Tuning a minibinder against an ester cyclase

The starting design is a 63-residue minibinder with three helices, and it has no reliably predicted position on its target, an ester cyclase from Sphingomonadaceae. All structures and binding effects here are computed, and only experiments could confirm them.

Target sequence: MSAPALAGPAENSETGKRVFLEKMGQGRFDRLDEIYGPGFVAHGVDRSYTLDEDNASGKEWRRAVPDLKVEVLRTVAEGDFVAVYWHASGTNSVAAAGLPGLGGKAAMDGMTFFRFENGRIVEEWSVMDIATMMRQLAPPPKP

Starting binder: MSRYEEFVDMIFKNEELREWFVEKFDRVKDTIIEVIKVAPEDYREFLEELLKRYEEYKKERGR

Predicted starting complex, target first:
Amino acid sequence: MSAPALAGPAENSETGKRVFLEKMGQGRFDRLDEIYGPGFVAHGVDRSYTLDEDNASGKEWRRAVPDLKVEVLRTVAEGDFVAVYWHASGTNSVAAAGLPGLGGKAAMDGMTFFRFENGRIVEEWSVMDIATMMRQLAPPPKP
Amino acid sequence: MSRYEEFVDMIFKNEELREWFVEKFDRVKDTIIEVIKVAPEDYREFLEELLKRYEEYKKERGR
Repeated sequence: MSAPALAGPAENSETGKRVFLEKMGQGRFDRLDEIYGPGFVAHGVDRSYTLDEDNASGKEWRRAVPDLKVEVLRTVAEGDFVAVYWHASGTNSVAAAGLPGLGGKAAMDGMTFFRFENGRIVEEWSVMDIATMMRQLAPPPKP
Repeated sequence: MSRYEEFVDMIFKNEELREWFVEKFDRVKDTIIEVIKVAPEDYREFLEELLKRYEEYKKERGR
């Protein structure tokens, strides 16, 4: 489905929430053309990612935390931008996504910022405390 | 002015989002400072602007 001809901030906000509630929270990777636009890039801590790479990362997170729950706590939309504050939690029972799979609880707050064109997401930035969570999930140092 | 400045300004000019963002950012600030030291330019500049605006807001409120 193409983006609505008159997509505005409210519609963009709903589309941004689908990333967290549908794609990440429910594992729905089959509606990407309703969410993302051409030329999508996600800016990460190490490099920028294509949509395929970002989706593969999301699937690895869901594999590492099979009981993943994602909540959207707040959104704000203005102009072509949407900010989403979210919380993700679950049990890291599988070694994937760089997580050790030792059965520890995984929880993380994040803030994601989207830029839209024509009702579709074309650019993404996020802030989240992955390092602290990974230290908590790591095996204890050997004696 | 970078595009990150305008983008981050959107967060801080909306009172409701700003208050939510600042409350939660308190929990991650130290990690963000560490990431800024090693992140690639596009991500680092985003984080630097975010941190700058967060600190300006906290100063105005914490004095």

Each mutant is made from the parent sequence, the best design so far, and is compared with it.

What happens when binder Lys13, in the first helix, changes to Thr? The predicted effect is neutral, so Lys13 stays. Neither version settles into a clear position, leaving no dependable contacts to compare.

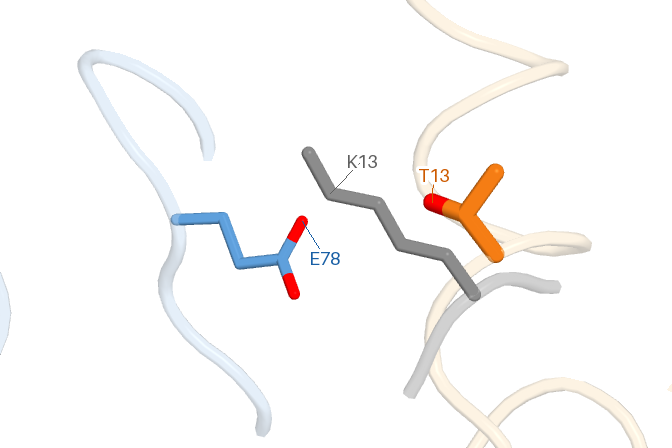
Lys13 to Thr is shown with target Glu78, with the old side chain in gray, the new in orange and the target in blue. In every panel, a dashed line is a polar contact in that particular model; a bond that most other predictions lack is treated as absent in the text.

Does Lys24 to Gln, in the binder's second helix, make a difference? It scores about level with the parent sequence and is set aside. With or without this positive charge, the binder's placement is uncertain.

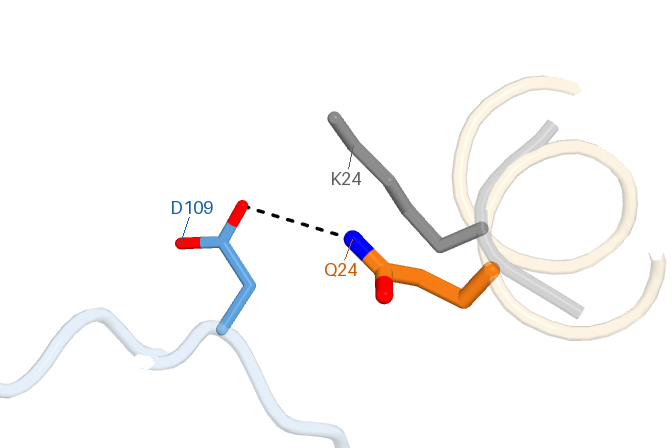
Lys24 to Gln is shown with target Asp109, with the old binder laid onto the new pose.

What about Leu17 to Phe, in the same helix? This mutation is predicted to improve binding greatly and is kept. The binder now has a defined position, with Phe17 against target Arg74, Thr75, Val76, Ala83, Val84 and Tyr85. The broad aromatic ring probably covers this patch of strands better than leucine can, providing an anchor.

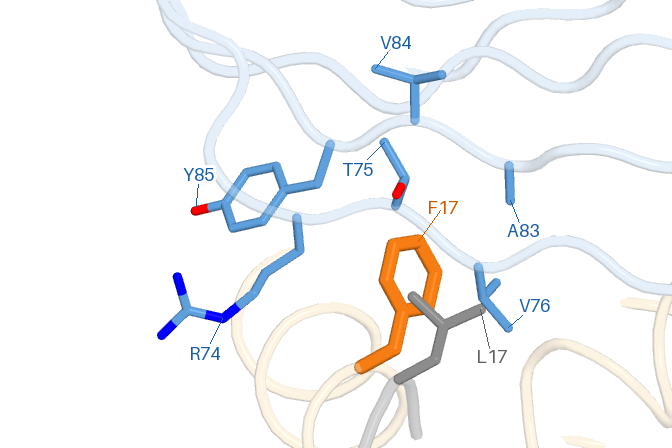
Leu17 to Phe is shown with target Arg74 through Val76 and Ala83 through Tyr85.

How does Phe7 to Met, in the first helix, fare? It scores far above the parent sequence and is carried forward. Phe7 touches target Phe81, Phe113, Phe114 and Trp125, and Met7 retains all but Phe114. Elsewhere, binder Met10 gains target Ala83 and binder Phe46 gains Val127, while binder Asn14, Phe17 and Lys24 lose their packing against Val76, Val84 and Asp109, respectively. Flexible methionine may let the helices settle more comfortably on this aromatic surface.

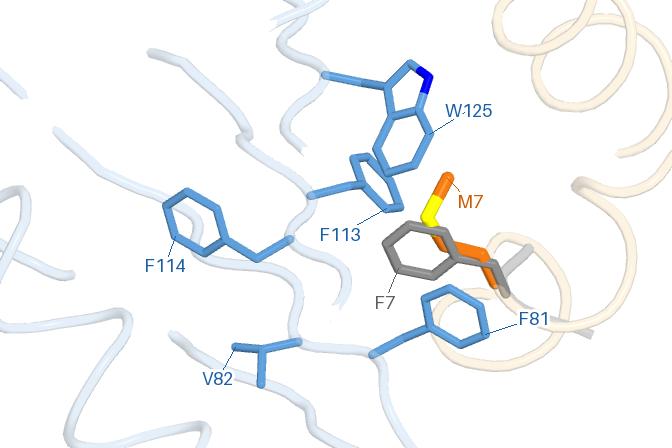
Phe7 to Met is shown with target Phe81, Val82, Phe113, Phe114 and Trp125.

What if the third helix takes both Phe46 to Ser and Leu50 to Phe? The predicted effect is strongly negative, and the pair is dropped. In the parent sequence, Phe46 rests on target Phe113, Trp125 and Val127, whereas Leu50 only grazes Phe113 and Val127. The mutant cannot be placed reliably. Trading a ring for small, polar serine is a plausible cause, but added bulk at position 50 could also matter.

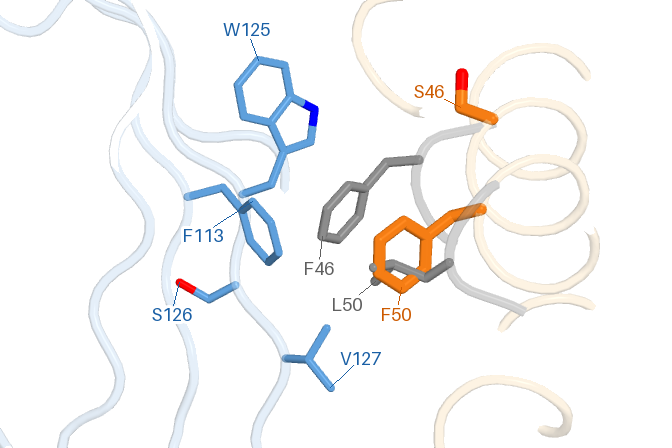
Phe46 to Ser and Leu50 to Phe are laid onto the earlier pose beside target Phe113, Trp125, Ser126 and Val127.

How does the binder respond to Met7 to Phe together with Phe17 to Lys? This mutant scores far below the parent sequence and is discarded. Its position becomes uncertain, so neither the aromatic contacts at position 7 nor the packing of position 17 around target Val76 and Tyr85 can be traced. A charged lysine likely suits that largely nonpolar patch poorly, though the return to Phe7 also undoes an earlier gain.

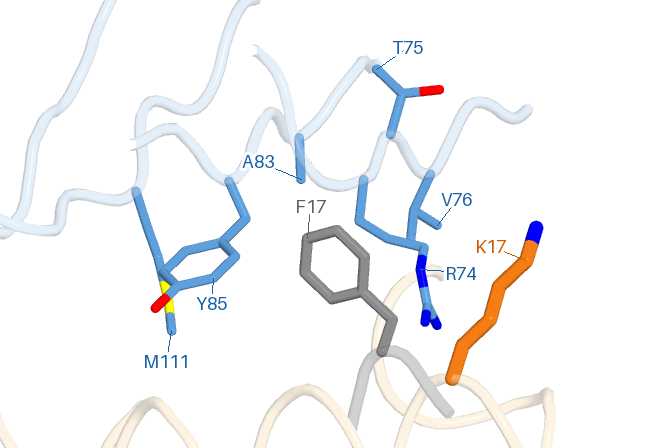
Phe17 to Lys is shown with target Arg74, Thr75, Val76, Ala83, Tyr85 and Met111.

What follows from Tyr43 to Arg, in the third helix? It is predicted to impair binding severely, so Tyr43 remains. Both residues hydrogen-bond to the backbone of target Ser126, but tyrosine lies against His43, Gly44 and Val45, of which arginine keeps only Val45. Binder Asn14 regains target Val76, apparently too little to replace the ring's packing.

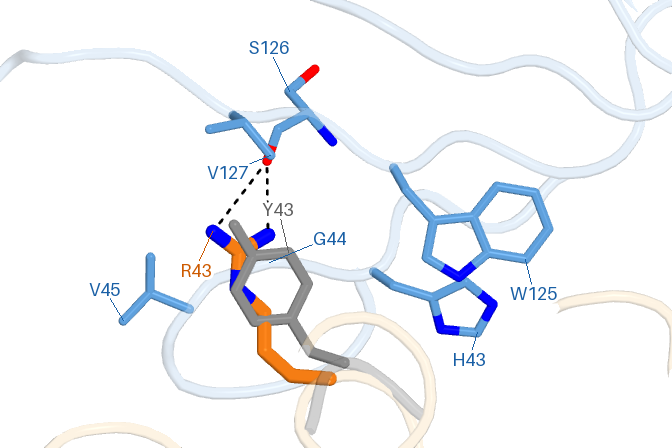
Tyr43 to Arg is shown with target His43 through Val45 and Trp125 through Val127.

And Asn14 to Asp, in a binder loop, combined with Phe46 to Glu? The predicted effect is strongly negative, and neither is retained. Asn14 only brushes target Val76, while Phe46 sits on Phe113, Trp125 and Val127; after the mutations, no dependable pose remains. Putting a carboxylate on that hydrophobic surface is the likelier problem, although the effects are not separated.

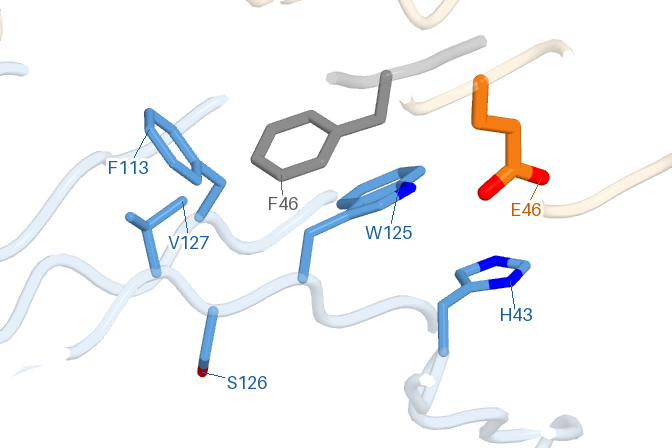
Phe46 to Glu is shown with target His43, Phe113, Trp125, Ser126 and Val127.

What comes of Arg3 to Met in the first helix, with Val35 to Gln in the second? Together they are predicted to improve binding, and both enter the parent sequence. Position 3 exchanges a salt bridge to target Glu123 for packing against Phe81 and Trp125, while position 35 touches Val45 either way. Wider coverage of the aromatic patch may explain the gain, but neither mutation can be credited alone.

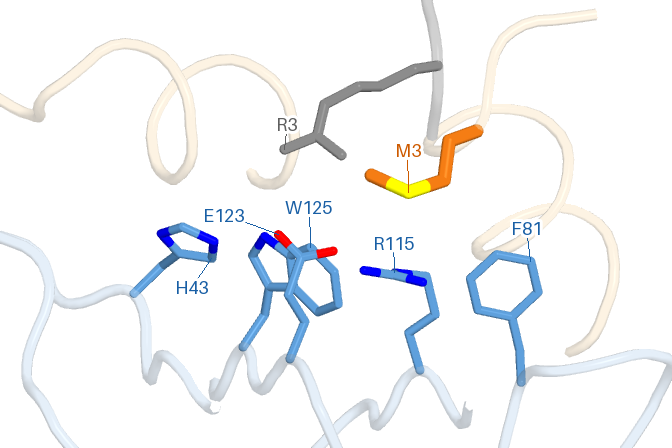
Arg3 to Met is shown with target His43, Phe81, Arg115, Glu123 and Trp125.

Where does Met3 to Glu, paired with Ala39 to Gly in a loop, leave the binder? It scores far below the parent sequence, which stands. Glu3 keeps target Phe81 and forms a salt bridge with Arg115, but loses Trp125 and approaches the like charge of Glu123. Position 39 skims Val45 in both versions, and binder Asp42 loses its backbone hydrogen bond to Trp125. Lost packing, repulsion and a looser loop could all contribute.

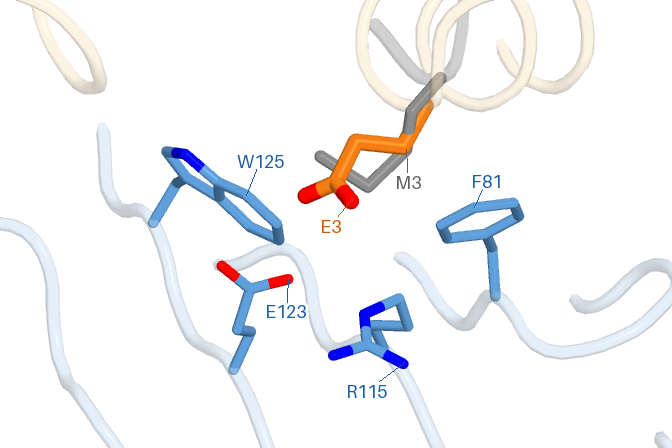
Met3 to Glu is shown with target Phe81, Arg115, Glu123 and Trp125.

What if Met7 to Phe and Phe17 to Leu restore both starting residues? The combination is predicted to impair binding greatly and is not kept. Phe7 meets the same target rings as Met7, but Leu17 reaches only Arg74 and Val76, giving up Thr75, Ala83, Tyr85 and Met111. This agrees with the earlier single mutations and suggests that shape matters as well as hydrophobicity.

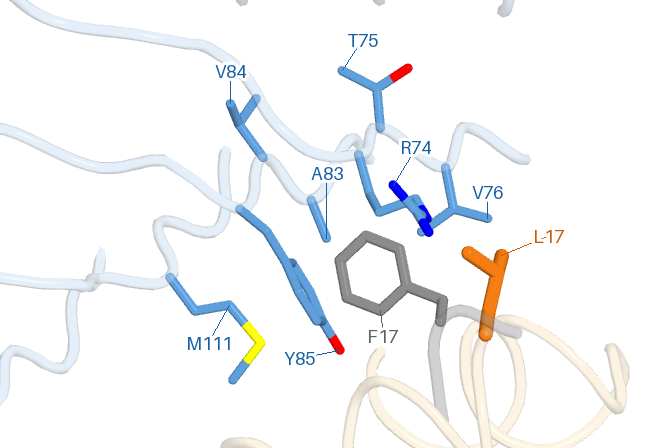
Phe17 to Leu is shown with target Arg74 through Val76, Ala83 through Tyr85, and Met111.

Does Glu16 to Gln, in the second helix, shift the balance? Predicted binding is essentially unchanged, and Glu16 stays. Both side chains lie against target Arg74, with glutamine's hydrogen bond seemingly standing in for glutamate's salt bridge.

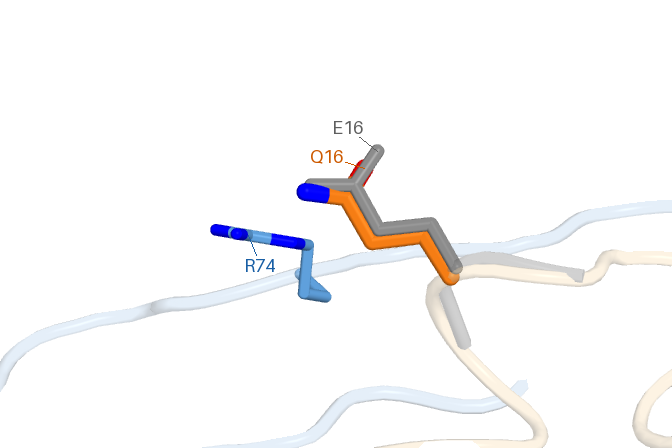
Glu16 to Gln is shown with target Arg74.

How do Glu6 to Leu and Met7 to Tyr work together in the first helix? Their predicted effect is strongly negative, so both are dropped. Position 6 touches target Phe81 before and after. Tyr7 keeps Phe81 and Trp125 but contacts Arg115 in place of Phe113. A rigid ring with a polar tip may fit less well than methionine, though Leu6 could share responsibility.

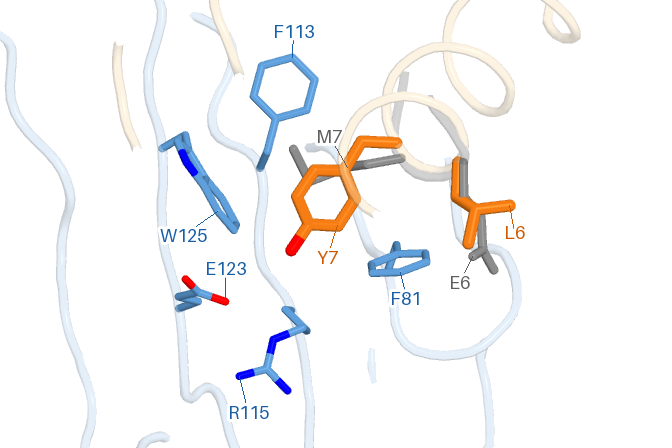
Met7 to Tyr and Glu6 to Leu are shown with target Phe81, Phe113, Arg115, Glu123 and Trp125.

What does shortening binder Glu16 to Asp do? The mutant scores about the same as the parent sequence and is not adopted. Aspartate loses the packing against target Arg74 but preserves the salt bridge. Taken with the glutamine result, this suggests that Arg74 accepts several polar partners.

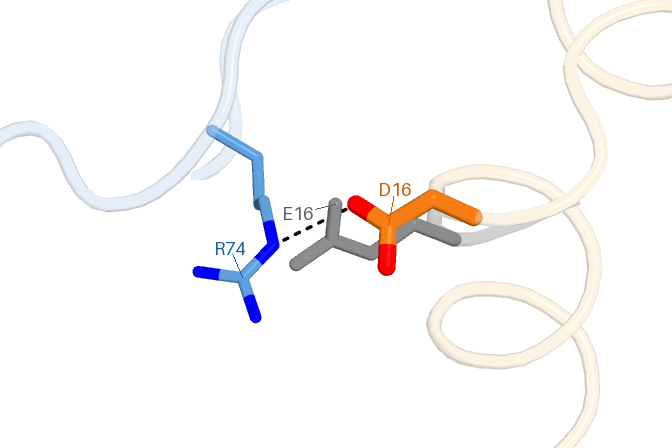
Glu16 to Asp is shown with target Arg74.

How about Asp42 to Tyr, in the third helix? It is predicted to impair binding, so Asp42 is retained. Either residue touches target His43 and makes a backbone hydrogen bond to Trp125, so the contacts leave this result unexplained.

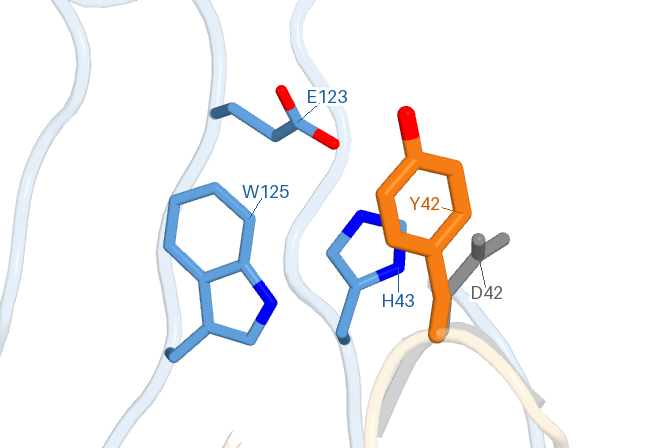
Asp42 to Tyr is shown with target His43, Glu123 and Trp125.

What is the effect of Trp20 to Ile, in the second helix? The mutant scores above the parent sequence and replaces it. Isoleucine keeps tryptophan's contacts with target Arg74 and Tyr85 and adds Met111. Its compact, branched shape may nestle more closely against the strands.

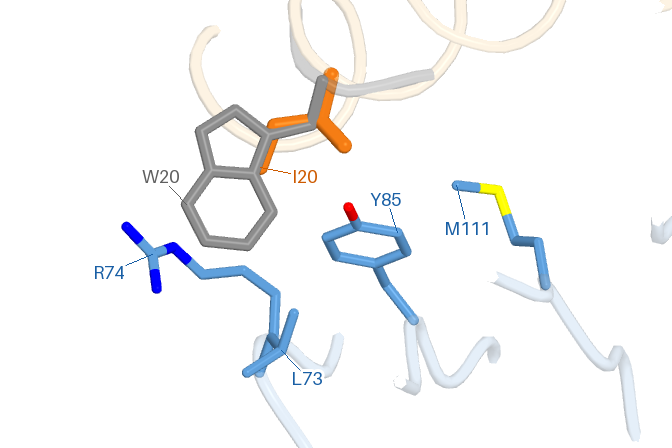
Trp20 to Ile is shown with target Leu73, Arg74, Tyr85 and Met111.

The best design overall carries Arg3 to Met, Phe7 to Met, Leu17 to Phe, Trp20 to Ile and Val35 to Gln. It scores far above the starting design and has a confidently predicted interface.

Final binder: MSMYEEMVDMIFKNEEFREIFVEKFDRVKDTIIEQIKVAPEDYREFLEELLKRYEEYKKERGR

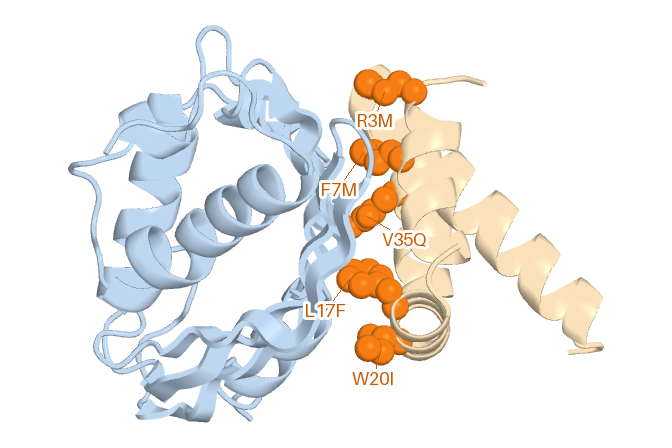
The final complex has the target in pale blue, the binder in pale orange and the changed side chains as orange spheres.

Against this target, the predictions favor well-fitted hydrophobic side chains spread across its strands. Binder position 17 prefers Phe over target Val76, Ala83 and Tyr85, with a compact Ile20 alongside reaching Met111. The target's aromatic patch of Phe81, Phe113 and Trp125 prefers flexible Met at binder position 7. Met3 and Phe46 also appear to suit it, though that evidence comes from paired mutations. Binder position 43 favors Tyr, which combines packing around target Gly44 with a hydrogen bond to the Ser126 backbone. Position 16 is more forgiving, accepting Glu, Gln or Asp opposite target Arg74.

The predictions argue against Leu at binder position 17, aromatic rings at 7, Arg at 43 and Tyr at 42. Paired mutations also caution against charges at 3, 17 and 46, and against Ser at 46. Fit appears to count for more than size, and a salt bridge is no assured substitute for nonpolar packing.